The target is a DUF7793 domain-containing protein from Thalassotalea, possibly a single domain of it: MIQNQHGCVHIECQGNIIIATLTGAFNDLGANTYAQGVEKVVESFHENKYAILVDNTKLEGGTPEAYQIVEQHNQWLNSTSLVAKAFVVRSEVTTNLIKSLSPSVNQQTTKSFNEKSEAMKWLQTLLK

The starting design is a 64-residue minibinder: MSEAERRRRFEEALELLLEAPEEEIEEYGEPSEDEVRQVAAALGLDEEGARMLLEEYRRRKAAQ

Co-folded model of the target and the binder:
């Protein structure tokens, strides 16, 4: 059976901060695009400290399989030089869901924000 | 999916929604319909399950 990717991923960097924007509802293929995209950038930092901003303000959800891939991704991140991860959200419901379905996130330094600019300031402070 | 598994998924989703701290509710308000549907999808509930989840969540909050 041929499956199409659901969910849209945009990844950019500002210095050592990876900025991932997730739009729409994600299946396993979409979650894998997110995970592989972020992991590729992380590998380019080698052992240097870095941070991640995940903009979930346009995230509409994910399948159980998508969250399984997110958990594998977070297990991998926990062996890297990740300093902190900021979630930009409309409410804490999305962050709480992620923490419940990806327990490996709880090993990370994380904080939720309503504004991307405040998330960036926080991450920049921690990378100093 | 079995009825037992559907019930477990429904109850887990409801628990996630109901366990939000009072401080979070005061600052951000109640979860929106879209956010309830996001939780339902993440636990593998179908559209009927999502609708029932929203109705039960609202019922529980109204009852205090």
């Amino acid at each position: 059976m041929i499956q199409n990717q659901h969910g849209c991923v945009h990844i950019e960097c500002q210095g050592n901060i990876i900025i991932a924007t997730l739009t729409g509802a994600f299946n396993d293929l979409g979650a894998n695009t997110y995970a592989q995209g972020v992991e590729k950038v992380v590998e380019s930092f080698h052992e240097n400290k870095y941070a991640i901003l995940v903009d979930n303000t346009k995230l509409e959800g994910g399948t159980p399989e998508a969250y399984q891939i997110v958990e594998q991704h977070n297990q991998w991140l926990n062996s890297t030089s990740l300093v902190a991860k900021a979630f930009v959200v409309r409410s804490e419901v999305t962050t709480n869901l992620i923490k419940s379905l990806s327990p490996s996130v709880n090993q990370q330094t994380t904080k939720s924000f309503n504004e991307k600019s405040e998330a960036m300031k926080w991450l920049q402070t921690l990378l100093k | 999916m079995s009825e037992a598994e559907r019930r477990r998924r429904f109850e887990e989703a409801l628990e996630l929604l109901l366990e939000a701290p009072e401080e979070e509710i005061e600052e951000y308000g109640e979860p929106s319909e879209d956010e309830v549907r996001q939780v339902a999808a993440a636990l593998g509930l179908d559209e009927e399950g999502a609708r029932m989840l929203l109705e039960e969540y609202r019922r529980r909050k109204a009852a205090q």

The site combines the target's E60–G62 loop, nearby Y67, and a stretch from S91 to L101 that is mostly helical. The binder lays its third helix across this surface, while its second helix meets target E92, N96 and N114, and its first touches target S100.

All structures and binding effects described here are inferred by computation, not observed in experiments. Mutations are always in the binder, and each mutant is built on and compared with the template, the best design so far.

## Mutant 1: E26→D and A42→L

E26, in the second helix, has no lasting target contact. A42, in the third, sits against target Y67 and L97 and makes a backbone-to-backbone hydrogen bond with target G62. The pair is expected to reduce affinity, so the template stays. No reliable binding arrangement emerges. Leucine may crowd the close backbone approach, but the two mutations cannot be separated here.

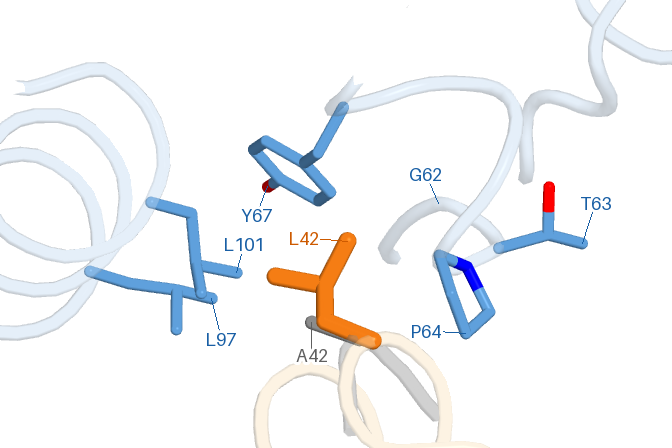
A42→L overlaid on the template's pose near target G62, Y67 and L97, with the old side chain gray, the new one orange and target residues blue. These views use one predicted model apiece and draw its polar contacts as dashes; the discussion ignores those that don't recur across predictions.

## Mutant 2: A41→M

A41, in the third helix, only grazes target G62, T63 and P64. The modelled interaction gets much stronger, and this mutant becomes the template. M41 lies against target A25, G61 and G62. Glycines leave the loop backbone exposed, and a long, flexible, nonpolar side chain can probably cover surface that alanine cannot reach.

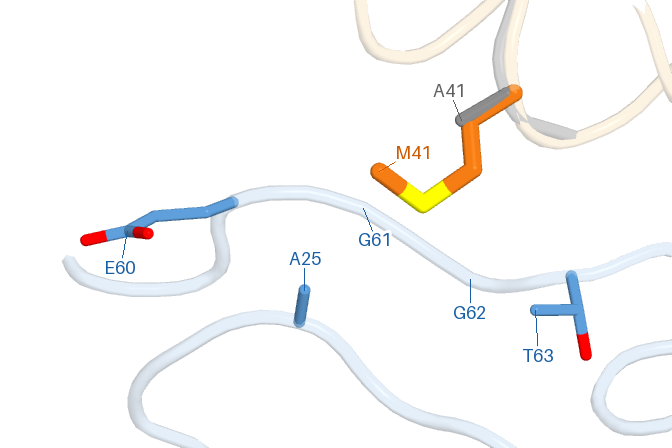
A41→M beside target A25, G61 and G62.

## Mutant 3: V39→A

In this template, V39 of the third helix makes only light contact with target V93 and L97. The alanine mutant is a poorer predicted binder and is set aside. A39 still rests against target L97, so the contacts offer no clear explanation.

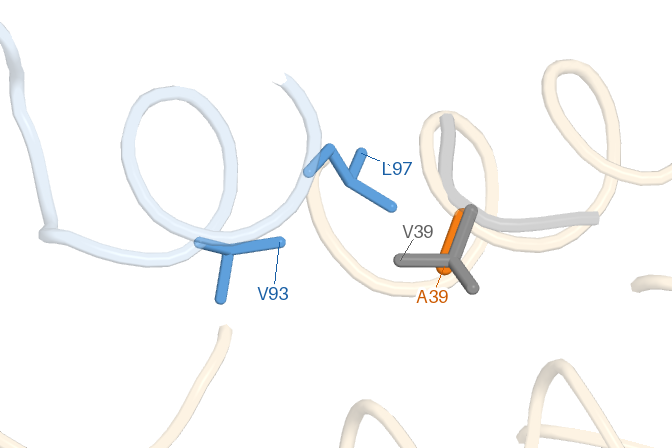
V39→A beside target V93 and L97.

## Mutant 4: A42→V

This mutation acts alone on the alanine that meets target Y67 and L97 and bonds to the backbone of target G62. It is predicted to be severely damaging and is dropped. The model finds no dependable placement for the binder. Valine branches right next to the backbone, so it likely prevents the two chains from coming close enough.

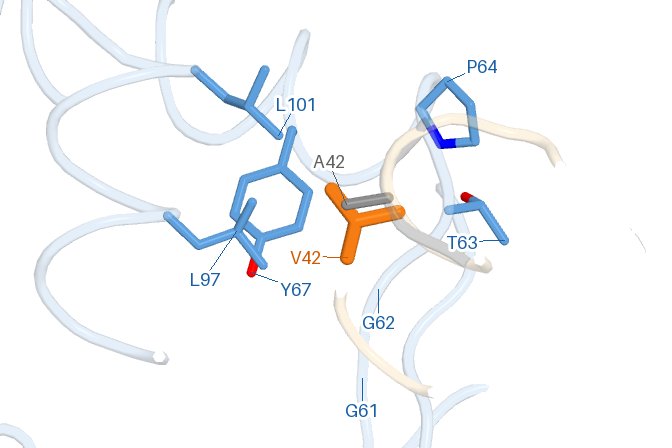
A42→V overlaid on the template's pose, with target G62, P64, Y67 and L97.

## Mutant 5: V39→M

A longer side chain replaces the valine that brushes target V93 and L97. This is expected to reduce affinity sharply, and V39 stays. M39 contacts target L97, but binder Q38 loses its hydrogen bond to target T94. The extra length may disturb the seating of the helix.

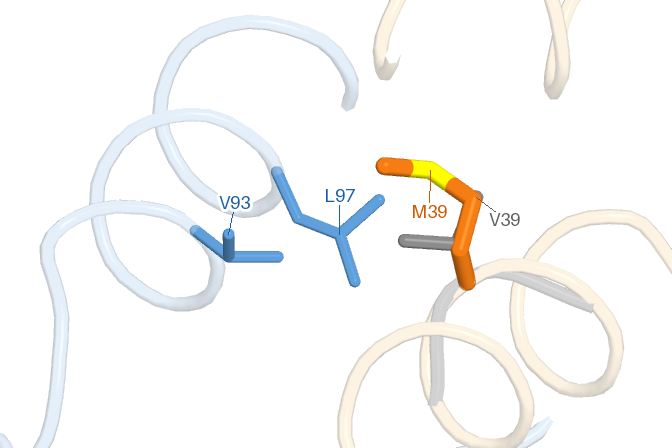
V39→M with target V93 and L97.

## Mutant 6: Q38→R

Q38, in the third helix, lies against target E60 and G61 and hydrogen-bonds to target T94 and the backbone of target L59. With arginine, the modelled interaction gets far weaker, leaving the template unchanged. R38 keeps the loop contacts but makes neither hydrogen bond, and it brings a positive charge close to target R90. Both effects probably count against it.

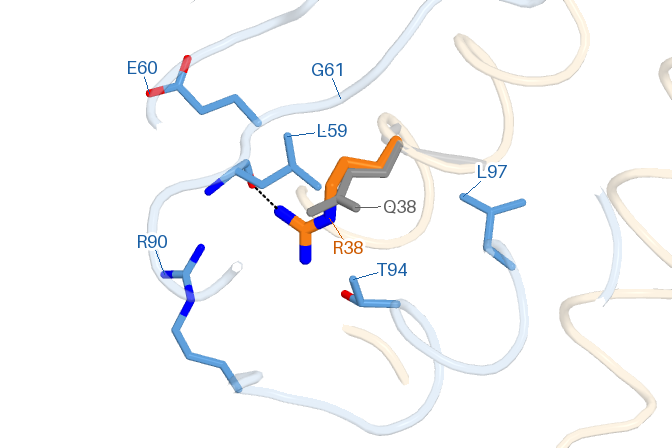
Q38→R among target L59, E60, G61, R90 and T94.

## Mutant 7: L43→Y

L43, in the third helix, has only marginal contact with target P64 and L97 in this template. The mutation is predicted to be advantageous and is carried forward. Y43 rests on target L97 and L101 and hydrogen-bonds to target S100. Tyrosine seems suited to this mixed patch, offering a ring for the leucines and a hydroxyl for the serine.

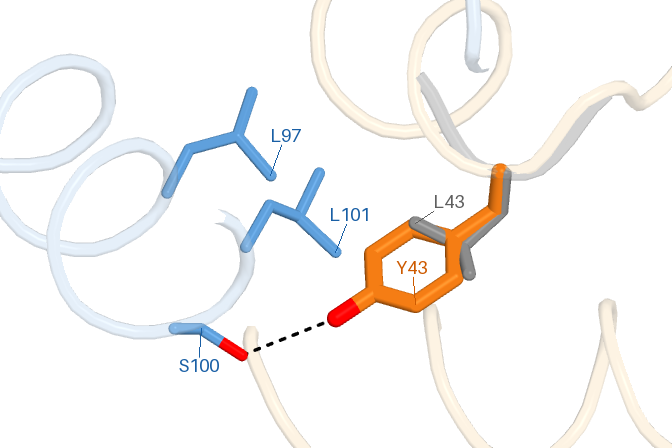
L43→Y beside target L97, S100 and L101.

## Mutant 8: M41→V

M41 covers target A25, G61 and G62. Valine is expected to reduce affinity, so methionine is retained. V41 merely skims target G62, T63 and P64, as alanine did, and binder Q38 loses its bond to the backbone of target L59. Nonpolar character is apparently insufficient without reach.

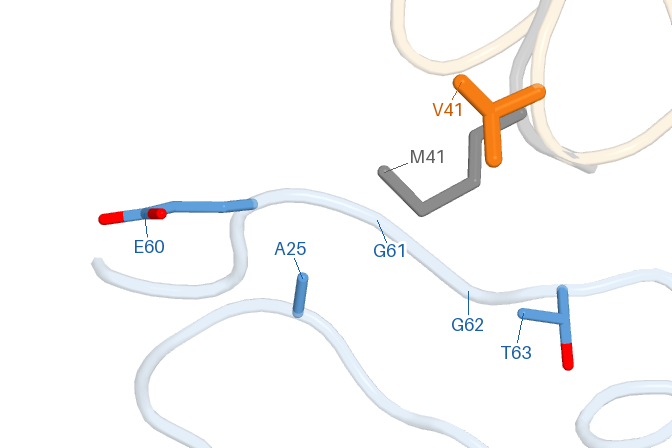
M41→V near target A25, G61, G62 and T63.

## Mutant 9: Q38→F

An aromatic ring replaces the glutamine that touches target E60 and G61 and bonds to target L59 and T94. The result is a poorer predicted binder, which is not kept. F38 spreads over target L59, E60, G61, T94 and L97, but its ring cannot replace the hydrogen bonds. Binder Y43 also loses its bond to target S100. Broader packing seems not to repay these polar losses.

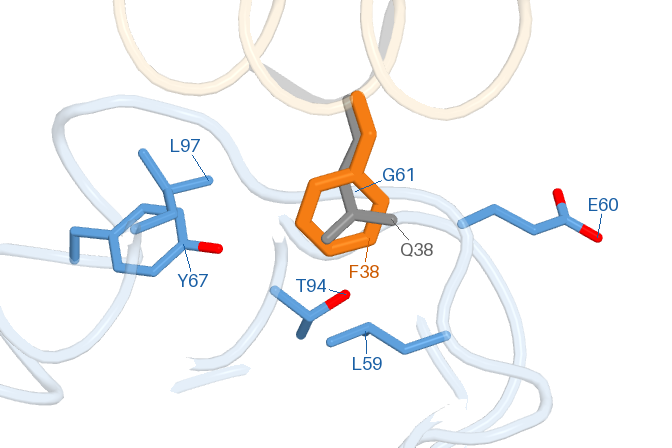
Q38→F among target L59, E60, G61, T94 and L97.

## Mutant 10: E24→R and E27→Y

Both positions are in the second helix. E24 hydrogen-bonds to target N96 and lies against target E92 despite their shared negative charge, while E27 just brushes target N114. The modelled interaction gets weaker, and both glutamates stay. R24 still touches target E92 but lacks the bond to N96, and Y27 remains at the fringe of target N114. Removing a like-charge pair does not guarantee a gain, though either mutation could be responsible.

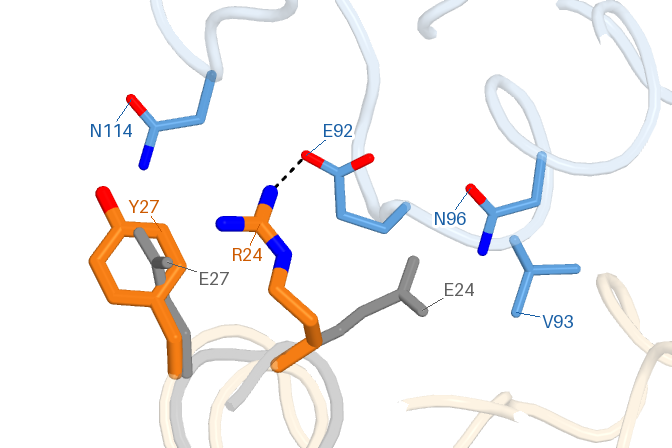
E24→R and E27→Y with target E92, N96 and N114.

## Mutant 11: Q38→E

This swap keeps the shape of Q38, which meets target L59, E60, G61 and T94, and adds a negative charge. It is expected to enhance affinity and joins the template. E38 gives up the bond to the backbone of target L59, retains the one to T94, and lies against E60, G61 and L97. A carboxylate accepts hydrogen bonds well and may suit the vicinity of target R90, although no salt bridge is seen.

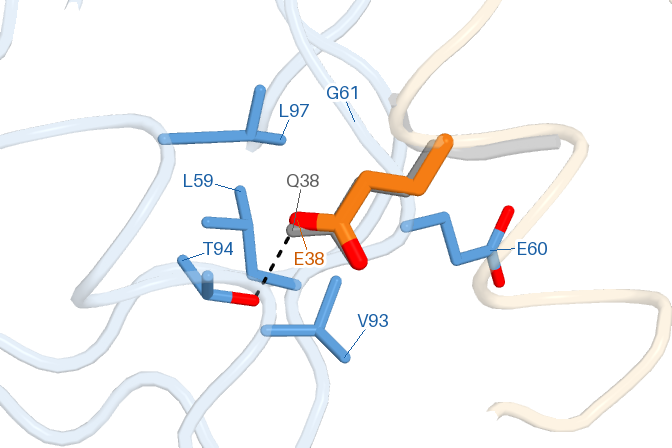
Q38→E among target L59, E60, G61, T94 and L97.

## Mutant 12: E12→Q

E12, in the first helix, makes no consistent contact with the target. The mutation is predicted to be tolerated, with essentially no change, and the template stays as it is. Q12 is likewise out of contact, which probably explains why removing the charge matters so little.

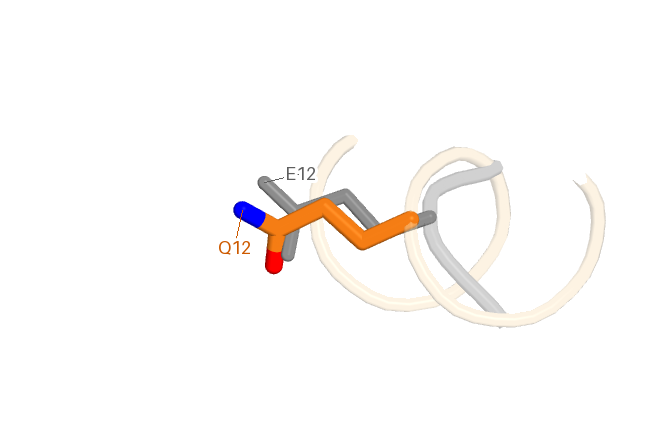
E12→Q, with no target residue near enough to be drawn.

## Mutant 13: E38→R

This mutation reverses the charge of E38, which bonds to target T94 and touches target E60, G61 and L97. It is predicted to be highly damaging, and glutamate remains. R38 holds only the loop contacts. Binder E35 also slips off target V93, and binder V39 off target L97. As in mutant 6, the long, positive side chain appears unable to supply the bond to target T94.

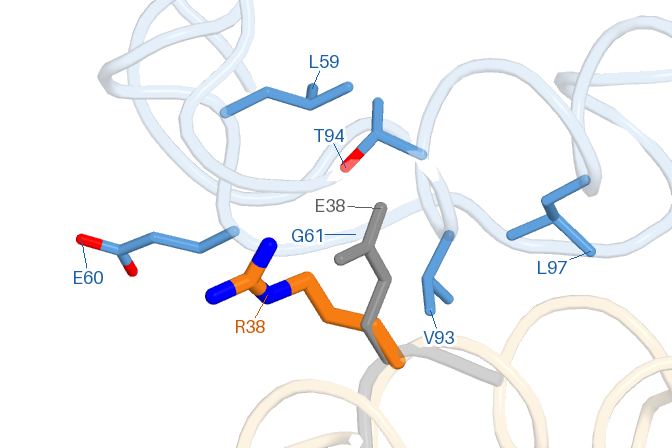
E38→R with target E60, G61, T94 and L97.

## Mutant 14: E12→Q and V39→S

E12 lies away from the target, while V39 now rests on target L97. The double mutant is a better predicted binder, and both mutations enter the template. Q12 stays out of contact, S39 still touches target L97, and binder L16 gains contacts with target N96 and S100.

Since E12→Q alone changed little, serine is the likelier cause, perhaps by letting the first helix settle closer. Small size cannot be the whole reason, because alanine fared worse than valine, albeit in an earlier template.

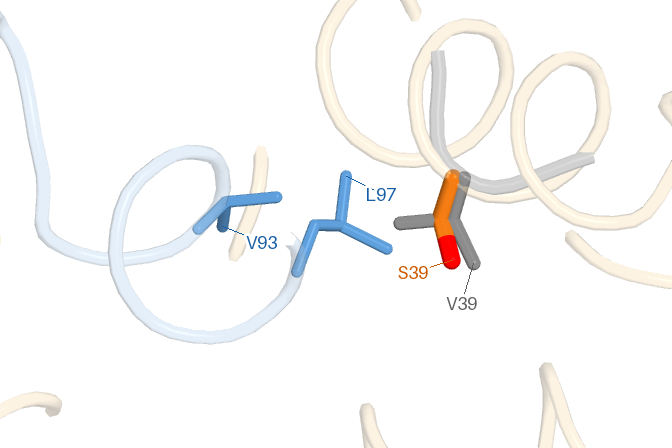
V39→S beside target V93 and L97.

## Mutant 15: E35→Y

E35, in the third helix, hydrogen-bonds to target S91 and lies against target V93. The tyrosine mutant is a much poorer predicted binder and is discarded. Its position on the target cannot be modelled with confidence. A bulky ring may be unable to fit here while reproducing the carboxylate's hydrogen bond.

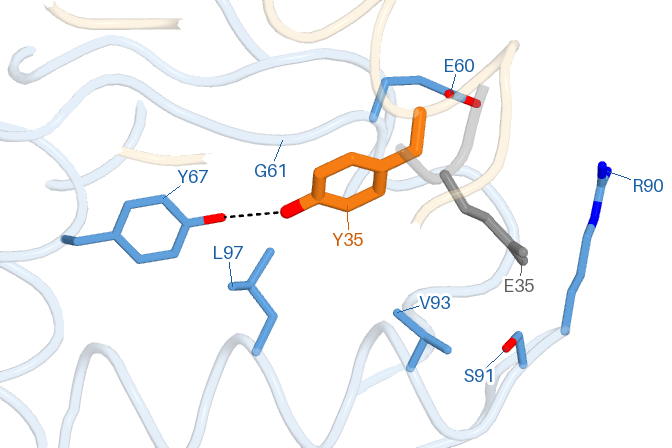
E35→Y with target R90, S91 and V93 among the surrounding residues.

## Mutant 16: E24→N

This time E24, which touches target E92 and bonds to target N96, changes alone. Asparagine is expected to reduce affinity and is not adopted. N24 has no lasting target contact. Binder L17 picks up target V93, but binder L16 leaves target S100 and binder S39 leaves target L97. The shorter side chain probably cannot reach N96, a loss that outweighs any relief from charge repulsion.

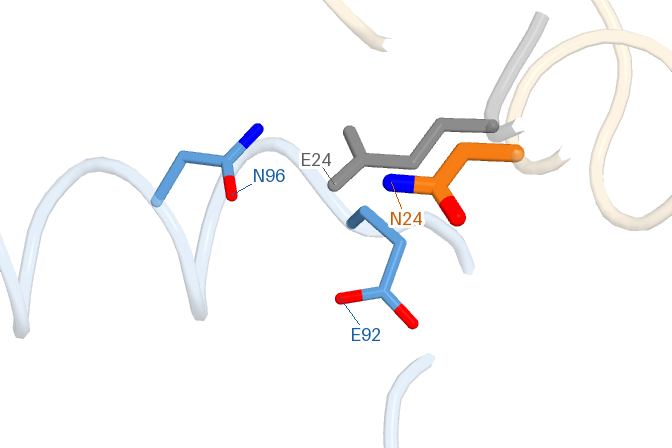
E24→N near target E92 and N96.

## Mutant 17: E27→G

E27 has only glancing contact with target N114. With glycine, the modelled interaction gets much weaker, so the template is kept. G27 makes no regular target contact, and binder E24 abandons target E92 and N96 for a hydrogen bond to the backbone of target S112. Glycine favors helices poorly, so it may loosen the segment that positions E24.

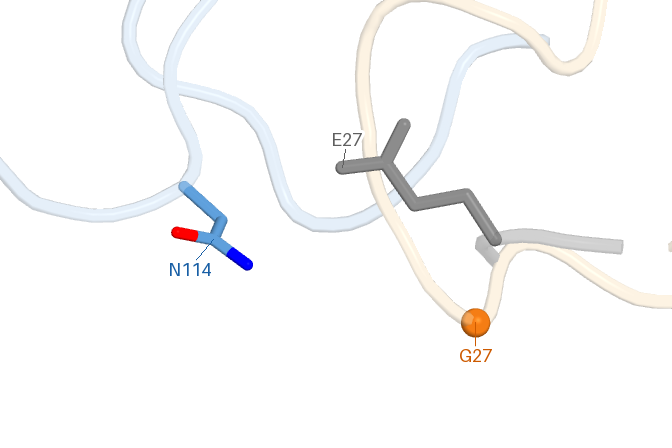
E27→G near target N114.

## Mutant 18: Y28→R and A42→L

Y28, in the second helix, lies across target R90, S91, E92 and N114. A42 retains its close fit against target G62, Y67 and L97. Together the mutations are predicted to be very damaging, and neither is kept. No trustworthy bound arrangement results. Crowding at position 42 would fit the earlier mutants there, but losing the ring at position 28 could also contribute.

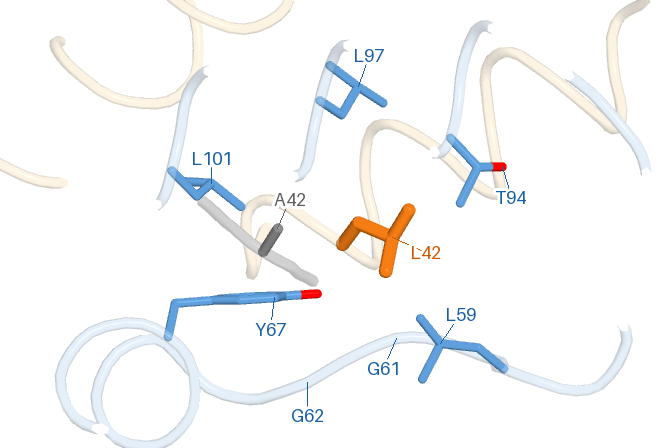
A42→L with target G61, G62, Y67, L97 and L101.

## Mutant 19: Y43→K

Y43 covers target L97 and L101 and bonds to target S100. Lysine is expected to reduce affinity greatly, so tyrosine stays. K43 scarcely reaches target P64 and L101, while binder L16 loses target N96 and binder S39 loses target L97. A flexible, charged side chain is probably a poor cover for these leucines, and the bond to serine is gone.

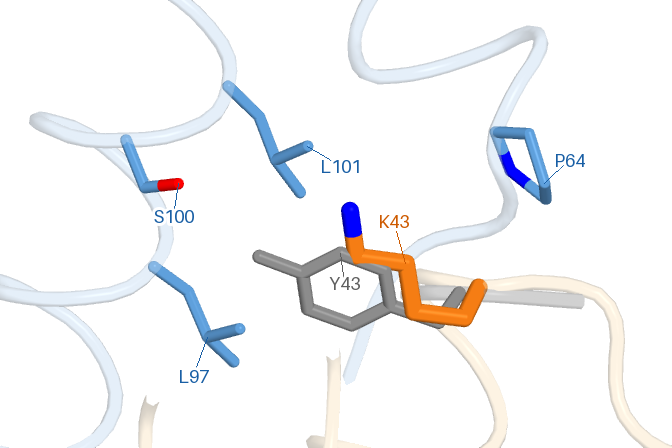
Y43→K near target P64, L97, S100 and L101.

## The final design

The best design is mutant 14, which carries E12→Q, Q38→E, V39→S, A41→M and L43→Y. It is a far better predicted binder than the starting design, and its interface is modelled with confidence.

Its sequence is: MSEAERRRRFEQALELLLEAPEEEIEEYGEPSEDEVRESAMAYGLDEEGARMLLEEYRRRKAAQ

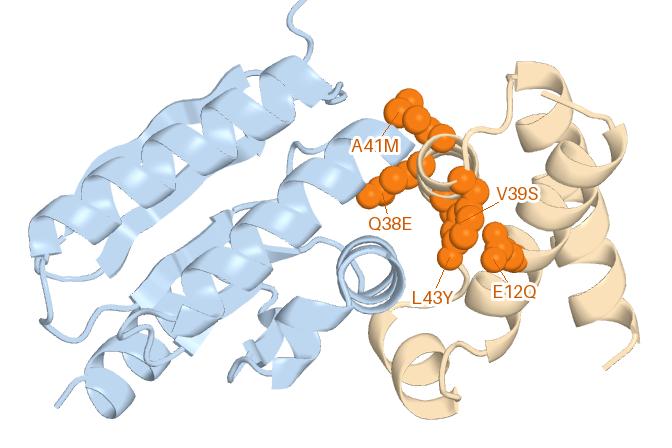
The whole final complex, with the target pale blue, the binder pale orange and the side chains that differ from the start shown as orange spheres.

## What this target wants

The predictions favor a helix held close to the target's G61–G62 loop and L97. Binder position 42 should stay as small as alanine, keeping the backbone bond to target G62. Beside it, position 41 benefits from methionine's nonpolar reach to target A25, and position 43 from a tyrosine that covers target L97 and L101 while bonding to S100. Position 38 does best with glutamate, which bonds to target T94. Serine is favored at position 39, although the evidence comes from a double mutant and the reason is uncertain.

Around this core, the predictions favor keeping binder E35 for target S91, and binder E24 for target N96 despite the neighboring negative charge. Binder L16, Y28 and P31 add packing, though their individual contributions are untested.

The modelled interaction suffers with extra bulk at binder position 42, tyrosine at 35, methionine or alanine at 39, and short side chains at 24 or 41. The predictions also argue against positive charge at 38 or 43, trading the hydrogen bonding at 38 for a ring, and glycine at 27, even though that position hardly meets the target.